Researcher: The target is a leucine-rich repeat domain-containing protein from Microcoleaceae, and the binder is a nanobody. Each chain is numbered sequentially from its first residue.
Target: MSSLEPEITKTFTCFADWCLHKDSLSKEAKHTIDLLLEIAGTSDCEEADRILSNRTELDLSSNQITDISGLSPLANLTYLYLEDNQITDISGLSTLTNLTYFNLRYNQITDISGLSPFTNLTYLNLNYNQITDISGLSTLTNLTYLNLRDNQITDIGGLSTLTNLIKLILGNR
Starting nanobody: QVQLQESGGGLVQPGGSLRLSCAASGSVSSIWRMGWYRQPPGKQREWVATISDDEFKPYADSVKGRFAISRDNAKNTVYLQMNDLKPEDTAVYYCNALARGSKSWGQGTQVTVSS

Backbone model:
Amino acid sequence: MSSLEPEITKTFTCFADWCLHKDSLSKEAKHTIDLLLEIAGTSDCEEADRILSNRTELDLSSNQITDISGLSPLANLTYLYLEDNQITDISGLSTLTNLTYFNLRYNQITDISGLSPFTNLTYLNLNYNQITDISGLSTLTNLTYLNLRDNQITDIGGLSTLTNLIKLILGNR
Amino acid sequence: QVQLQESGGGLVQPGGSLRLSCAASGSVSSIWRMGWYRQPPGKQREWVATISDDEFKPYADSVKGRFAISRDNAKNTVYLQMNDLKPEDTAVYYCNALARGSKSWGQGTQVTVSS
Repeated sequence: MSSLEPEITKTFTCFADWCLHKDSLSKEAKHTIDLLLEIAGTSDCEEADRILSNRTELDLSSNQITDISGLSPLANLTYLYLEDNQITDISGLSTLTNLTYFNLRYNQITDISGLSPFTNLTYLNLNYNQITDISGLSTLTNLTYLNLRDNQITDIGGLSTLTNLIKLILGNR
Repeated sequence: QVQLQESGGGLVQPGGSLRLSCAASGSVSSIWRMGWYRQPPGKQREWVATISDDEFKPYADSVKGRFAISRDNAKNTVYLQMNDLKPEDTAVYYCNALARGSKSWGQGTQVTVSS
């Protein structure tokens, strides 16, 4: 019996894990990791982890992003910009519960049930997506700004819990 | 495309004020968001303030209460009023703009705060 290396677990708990294994990821996931390394200004995974984990703001807008799972370890973020990408699935961000500002304008999102944990949000922009069901917003009672314009929403009953809204933008086109 | 030109930098004593301007030209009606970033000597570029087409104006913690971002739509210009300046505010200040399909940066303007 030969000695075998332990199988590397695919459970990633910090950005350094994502970085060290980036060449085994899909090209879409690797693209996001490479963008994060560019922002950190280093190819050293441990140094990048320290730099990125201390950030409270991150702007990844207009980067042709589809896979955002690599953002999951960045739990100190309070402001996140992901405008003008090709994002469809936001479920991988459920750990970012410190977000107060989240901008997802101009993506391809259809399901926003994954937003329900973001109870600290005061600003949420979902303009120009493909959303039909907004019942997942009912937990976001701290929202003061919500933009849902240019979606496919037909029922706004889910907004009744959002009593702190100062600005609500609806409609199509 | 959007082109950006910063101005208003200079040398100022601690406690002083400066007002930076960022004039946008080109496809300005497509701009969704403009912001100010700064790069201190020998450090990474860092976020300062943002203004979006809905007039939401978030600030980095290090400048809250001292800096104010504003926009003059008639001039397609965004301003950064910087009050109570400190030596750690010394940096090249860059303006950026997000428009559909693109992000644009200016060339930067130097701000130096020294006694």
All structures and binding outcomes here are computed from predicted interfaces; none has been measured. The first step makes three changes to the starting design: W32R and R33W in CDR1, and K103N in CDR3. Is binding to the target preserved?

Modeller: No, it's predicted to be greatly reduced, so the starting design stays the current lead. There, the binder's R33 forms salt bridges with target D59 and E83 and hydrogen-bonds to S61, while K103 also pairs with D59. W32 lies against D84, R105 and Y106. The variant gives no reliable pose, so its new contacts can't be read. One likely factor is charge: W33 and N103 can't form salt bridges with those acids.

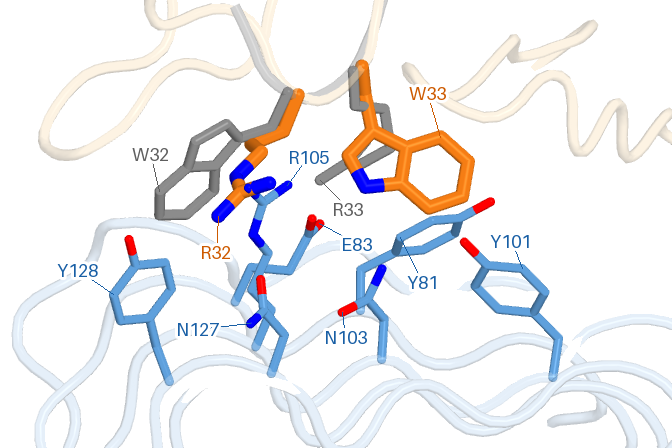
W32R and R33W laid onto the starting design's pose, with old side chains gray, new ones orange, and target residues including Y81, E83 and R105 blue. Dashes in these pictures mark polar contacts in a single prediction; the text counts only contacts that most of the models share.

Researcher: The next step tries W32Y in CDR1, P58F in CDR2, and G101R with S102G in CDR3. Do these undermine what the current lead already does well?

Modeller: Yes, they're predicted to undermine it, and the lead is unchanged. Y32 does hydrogen-bond to target S62 and still meets E83, D84 and Y106, though not R105. F58 reaches Y101 as well as Y79, the lead's P58 contact. But the backbone hydrogen bond from G101 to D84 disappears, and R101 finds no steady partner. The binder's Y37 also loses its hydrogen bond to E57, and L98 its contact with S61. Perhaps the bulky arginine disturbs CDR3, but the step doesn't isolate it.

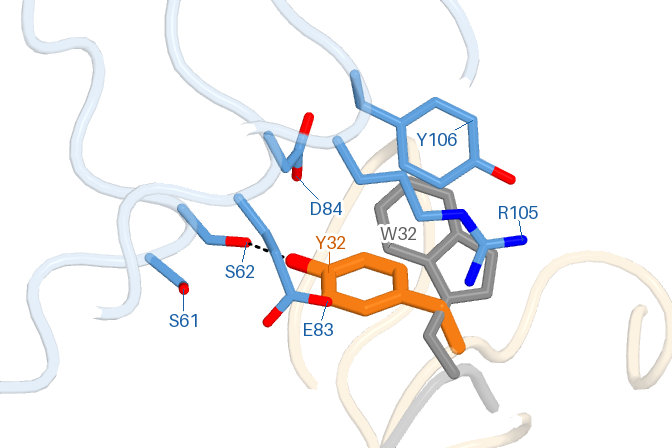
W32Y, with target residues S61, S62, E83, D84, R105 and Y106.

Researcher: Now W32K in CDR1 with D54Y in CDR2. Does this pair reduce the binder's affinity for the target?

Modeller: Yes, predicted affinity seems to decrease, and the starting design still leads. W32 covers target D84, R105 and Y106; K32 keeps only R105. In CDR2, D54 hydrogen-bonds to Y123 and Y145, whereas Y54 rests against Y145 and I169. A possible reason is that K32 sits beside a like-charged arginine without gaining an acidic partner. The two changes can't be separated.

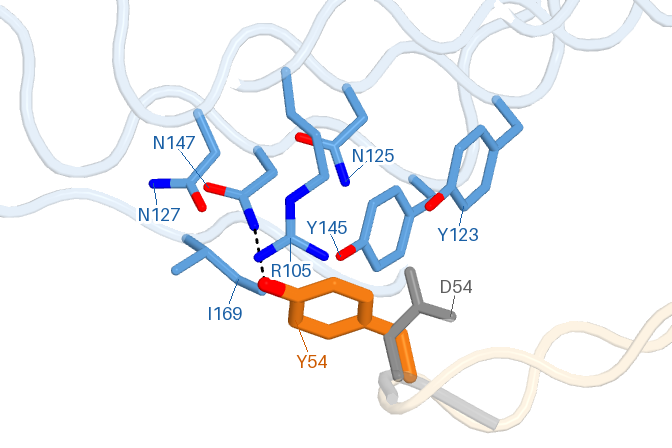
D54Y, with target residues including R105, Y123, Y145 and I169.

Researcher: Four changes come next: T50F, S52I and D54W in CDR2, and R100Y in CDR3. Positive, negative or null for affinity?

Modeller: Negative, most likely, and by a large margin; the lead stands. No trustworthy pose emerges. In the lead, T50 only grazes target Y81 and S52 has no steady contact, while D54 hydrogen-bonds to Y123 and Y145, and R100 lies against Y106. Three larger side chains arrive in CDR2 together, so crowding is a plausible cause, but the prediction can't say which change matters most.

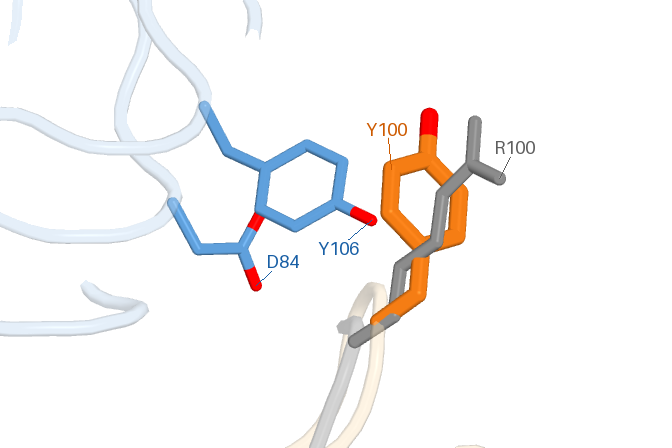
R100Y, with target residues D84 and Y106.

Researcher: The next variant carries D54I in CDR2, and L98H and R100Q in CDR3. Is binding preserved?

Modeller: No, it's predicted to be reduced, and the lead doesn't change. I54 touches target Y123 and Y145 but gives up D54's hydrogen bonds to both, as expected for a side chain with no polar group. L98 had rested on S61 and E83; H98 makes only slight contact with D59 and S61. Q100 keeps the contact with Y106. The loss could come from position 54, position 98 or both.

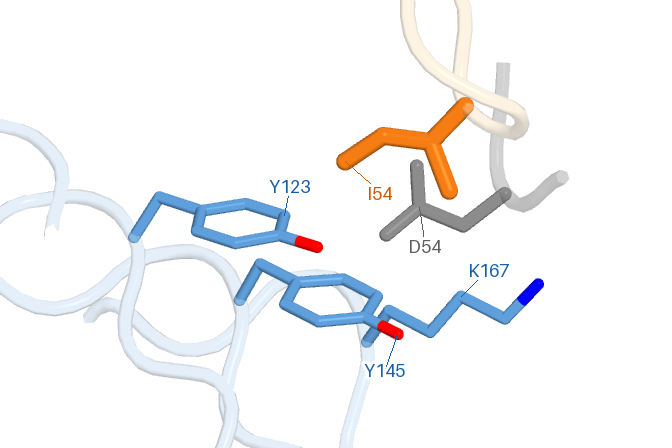
D54I, with target residues Y123, Y145 and K167.

Researcher: Staying in CDR2, this step combines D54Y with P58L. Does it undermine what the lead does well?

Modeller: No, it's predicted to build on it, and this variant becomes the current lead. Y54 gives up D54's hydrogen bonds but lies against target Y145, K167 and I169. Its neighbour D53 now hydrogen-bonds to Y123 and Y145. L58 covers Y79 and Y101, where P58 met only Y79. The extra nonpolar contact probably helps. D54Y was also in the weaker pairing with W32K, so its effect may depend on its companions.

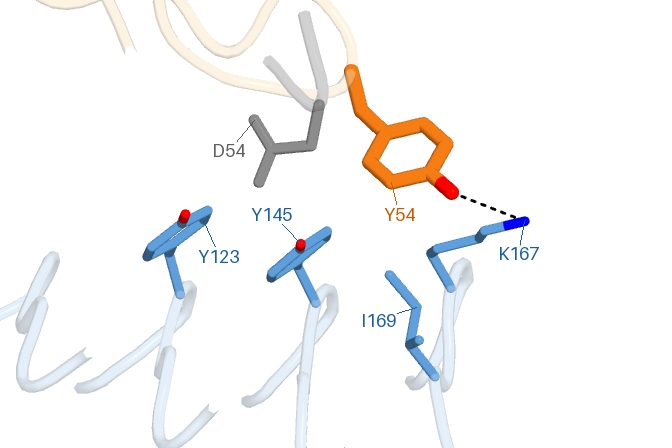
D54Y, with target residues Y123, Y145, K167 and I169.

Researcher: On that new lead, the next step makes W32K in CDR1, and L98Y, S102K and K103Y in CDR3. Does it reduce affinity?

Modeller: No, predicted affinity seems to increase, and these four changes are carried forward. The pose shifts. K32 now forms a salt bridge with target E83, replacing W32's broad contact with E83, D84, R105 and Y106. Y98 hydrogen-bonds to N63 and to the backbone of D59 and S61. Y103 gives up K103's salt bridge with D59 but hydrogen-bonds to R55, E57 and the backbone of D59, and rests on I39. K102 sits near E38.

D53 loses its bonds to Y123 and Y145, and Y54 is left only grazing R105. Meanwhile, Y37 gains a hydrogen bond to R55, and the backbones of Y59 and G101 bond to Y79 and N63. The two new tyrosines probably suit this polar strip because they combine an aromatic ring with a hydroxyl, but the four changes came as a group.

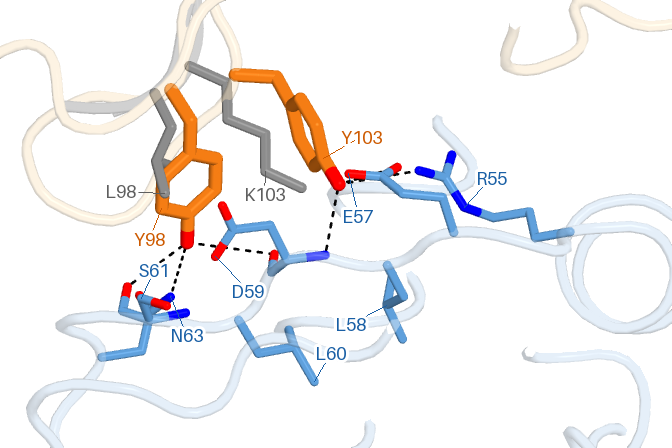
K103Y and L98Y, with the old binder laid onto the new pose and target residues including R55, E57, D59, S61 and N63.

Researcher: Now Y54L in CDR2 and Y103S in CDR3. Positive, negative or null?

Modeller: Negative, most likely, with a large predicted drop; the lead holds. S103 has no steady contact, so Y103's links to target I39, R55, E57 and D59 all go. Y37 also loses its hydrogen bond to R55. L54 touches nothing steadily, but Y54 was contributing little. Serine is probably too small to replace the tyrosine, though the two changes were made together.

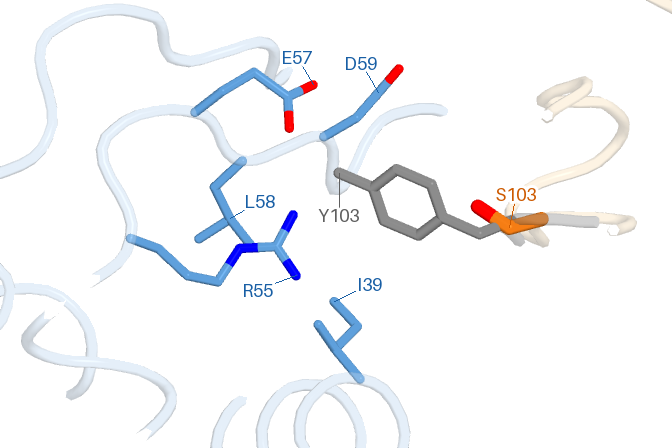
Y103S, with target residues I39, R55, E57, L58 and D59.

Researcher: What about S29V in CDR1 with Y54D in CDR2? Is binding preserved?

Modeller: Yes, it's predicted to be essentially preserved, but with no gain the lead stays as it is. Neither S29 nor V29 has a steady target contact. Y54 only grazes target R105, and D54 loses even that. Little contact is at stake, which fits the flat result.

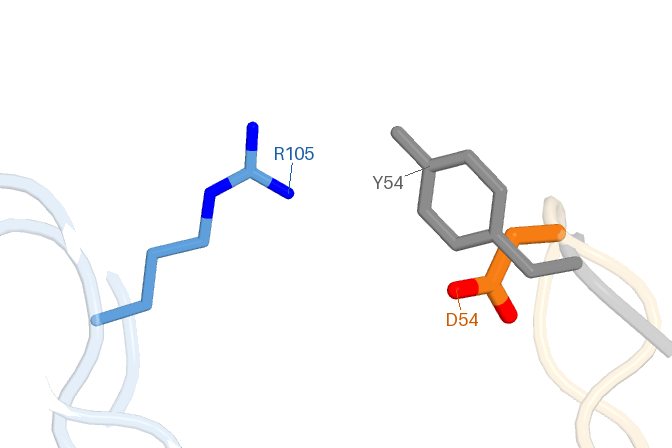
Y54D, with target residue R105.

Researcher: The next four are R33E in CDR1 and T50S, Y54R and Y59G in CDR2. Do they undermine the lead?

Modeller: Yes, they're predicted to undermine it badly, and they are dropped. No dependable pose is found. The lead's R33 pairs with target D59 and E83; E33 would put a negative charge near those two acids, so repulsion is a likely contributor. Y59's backbone hydrogen bond to Y79 is also at risk, while T50 and Y54 make only light contacts. The step doesn't apportion the loss.

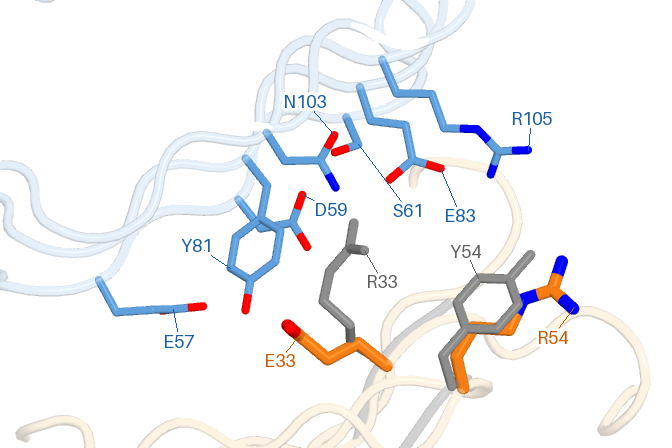
R33E and Y54R laid onto the lead's pose, with target residues including D59, E83 and R105.

Researcher: This one takes R33Y in CDR1, F56L in CDR2, and Y98L and Y103I in CDR3. Does it reduce affinity?

Modeller: Yes, predicted affinity seems to fall sharply, so the lead remains. Again the model settles on no credible pose. All four positions carry real contacts in the lead: R33 with target D59, S61, Y81 and E83; F56 with Y101 and Y123; Y98 with D59, L60, S61 and N63; and Y103 with I39, R55, E57 and D59. The replacements remove a positive charge, two tyrosine hydroxyls and three aromatic rings, which probably costs a great deal in combination.

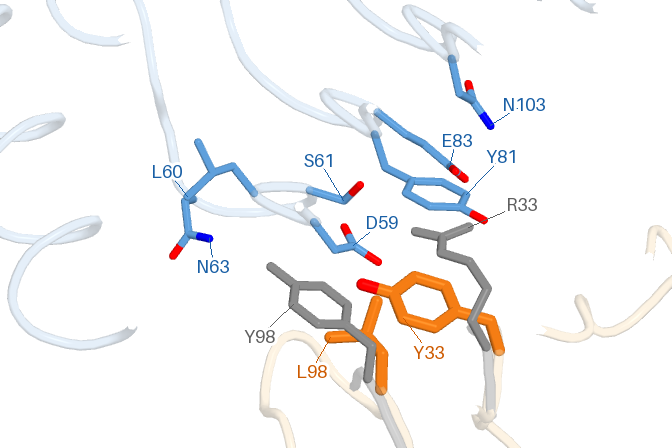
R33Y and Y98L laid onto the lead's pose, with target residues including D59, S61, N63 and E83.

Researcher: A smaller set: R33T in CDR1 and Y54F in CDR2. How would you rate it?

Modeller: Negative, most likely, and again a large drop; the lead is kept. The predicted pose is unreliable. T33 has no charge to pair with target D59 and E83, which plausibly explains much of the loss. Y54 only grazes R105 in the lead, so less seems to depend on it, but the pair wasn't split.

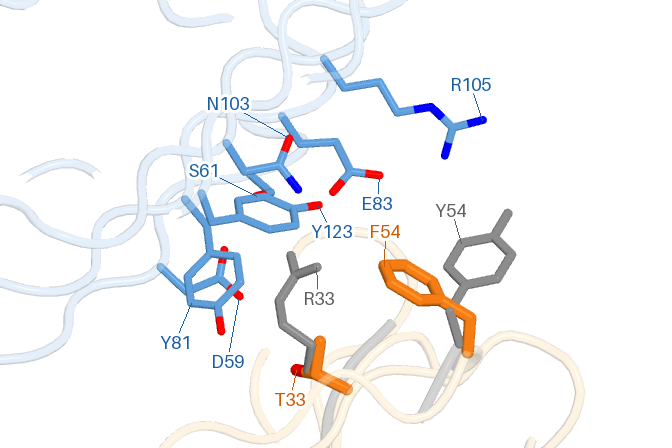
R33T and Y54F laid onto the lead's pose, with target residues including D59, E83, R105 and Y123.

Researcher: Next come K102S and Y103V, neighbours in CDR3. Is binding preserved?

Modeller: No, it's predicted to be greatly reduced, and the lead is retained. The pose can't be trusted. K102 sits close to target E38, and Y103 hydrogen-bonds to R55, E57 and the backbone of D59 while resting on I39. Valine's side chain can't hydrogen-bond, and serine lacks lysine's charge. Either loss could matter.

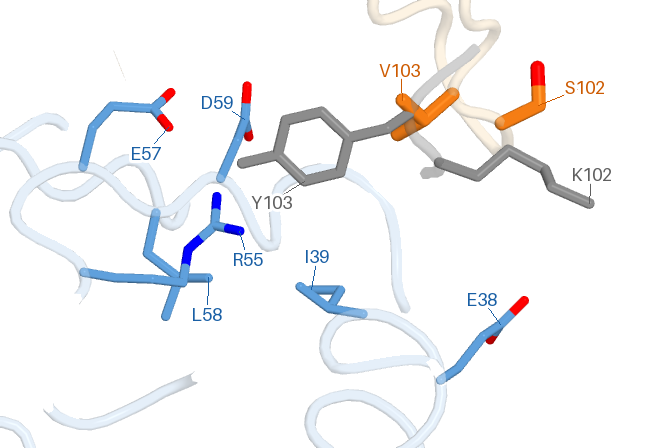
Y103V and K102S laid onto the lead's pose, with target residues including E38, R55, E57 and D59.

Researcher: This step brings V28I in CDR1 and Y54D and L58A in CDR2. Does it undermine the lead?

Modeller: No, it's predicted to build on it, and the variant becomes the current lead. The contacts don't clearly explain why. I28, like V28, has no steady contact. D54 lightly meets target Y123 instead of R105. A58 keeps Y79 but gives up L58's contact with Y101. Y37 now rests on R55, while Y59's backbone hydrogen bond to Y79 is lost. Alanine's smaller size may let the loop settle better, but that's only a guess.

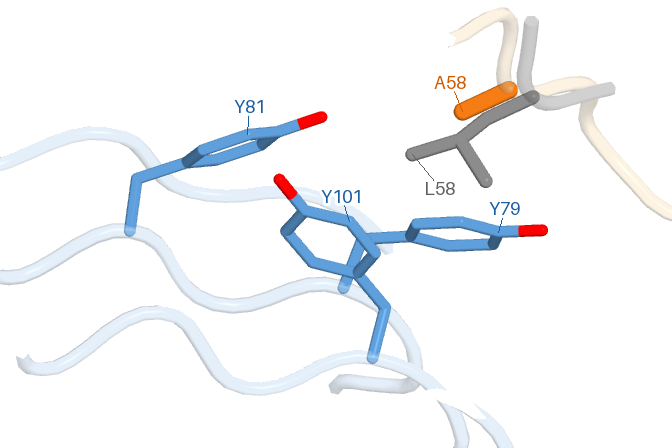
L58A, with target residues Y79, Y81 and Y101.

Researcher: From this lead, try K32Y in CDR1 and F56Y and Y59Q in CDR2. Does affinity fall?

Modeller: Yes, predicted affinity seems to decrease by a large amount, so the lead stays. There are gains: Y32 hydrogen-bonds to target S62 and D84, D53 forms a salt bridge with R105, and D54 bonds to Y123. Y56 still covers Y101 and Y123, and Q59 still grazes Y79. But K102 loses its salt bridge with E38, G101 its backbone hydrogen bond to N63, and Y37 its contact with R55. The new contacts apparently don't compensate, and no single change can be blamed.

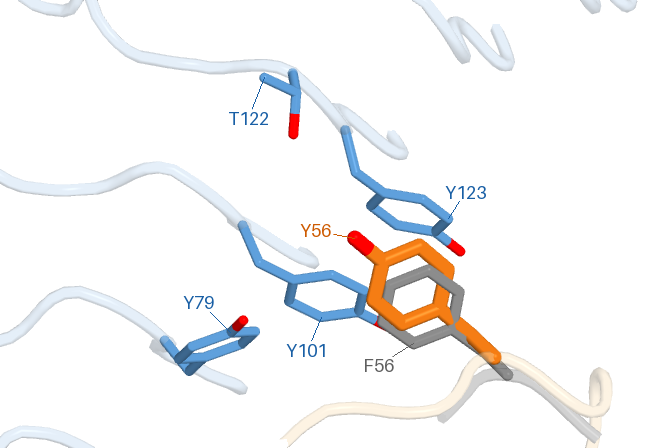
F56Y, with target residues Y79, Y101, T122 and Y123.

Researcher: And A58P in CDR2 with Y98L in CDR3: positive, negative or null?

Modeller: Negative, most likely, with another large drop; the lead is unchanged. P58 still meets target Y79. L98 keeps only D59, losing the hydrogen bonds to N63 and to the backbone of D59 and S61, which its side chain can't make. Y103 also loses its bonds to R55 and E57. K32 gains contact with E83, and D54 bonds to Y101 and Y123, apparently without making up the difference.

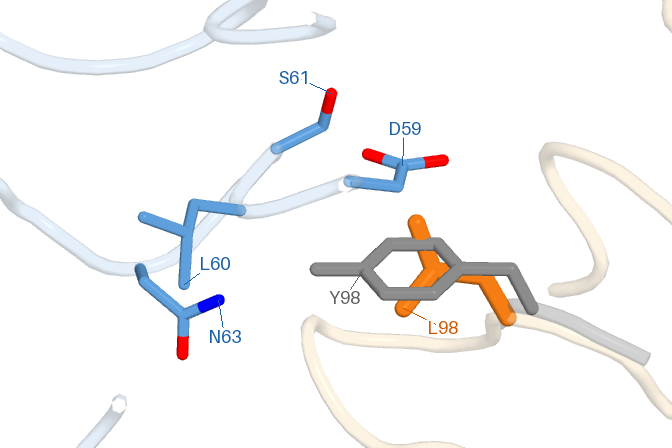
Y98L, with target residues D59, L60, S61 and N63.

Researcher: Which design is best overall?

Modeller: The lead from the step with V28I, Y54D and L58A. It's predicted to be far better than the starting design, with a confident interface. Position 54 is back to its original aspartate.
Final nanobody: QVQLQESGGGLVQPGGSLRLSCAASGSISSIKRMGWYRQPPGKQREWVATISDDEFKAYADSVKGRFAISRDNAKNTVYLQMNDLKPEDTAVYYCNAYARGKYSWGQGTQVTVSS

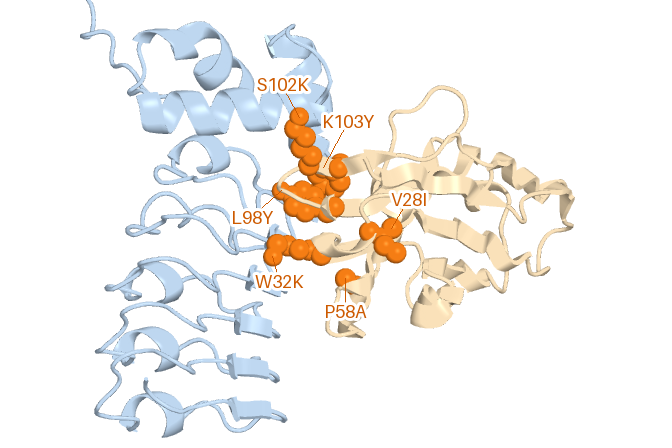
The whole final complex, target pale blue and binder pale orange, with side chains that differ from the start as orange spheres.

Researcher: So what does this target want from a binder?

Modeller: The predictions favor a positive charge at R33, facing target D59 and E83. Tryptophan, glutamate, tyrosine and threonine there all coincide with large losses, though always alongside other changes.

In CDR3, they favor tyrosine at 98 and 103, able to offer both a ring and hydrogen bonds along R55 to N63. Leucine or histidine at 98, and asparagine, serine, isoleucine or valine at 103, appear only in weaker variants. K102 can pair with E38, and G101 is best left alone.

Keep F56 against Y101 and Y123, since leucine and tyrosine there both accompany large drops. Keep W47 on E57 and Y79, and Y37 near R55 and E57; neither was varied. A small alanine suits 58 in the final design, although leucine served earlier. Lysine at 32 seems to depend on its surroundings: it accompanies a loss in one pose and a gain in another. Position 54 looks more forgiving, with aspartate and tyrosine both workable.

Above all, avoid trading the charged and hydrogen-bonding groups at 33, 98 and 103 for plain nonpolar ones.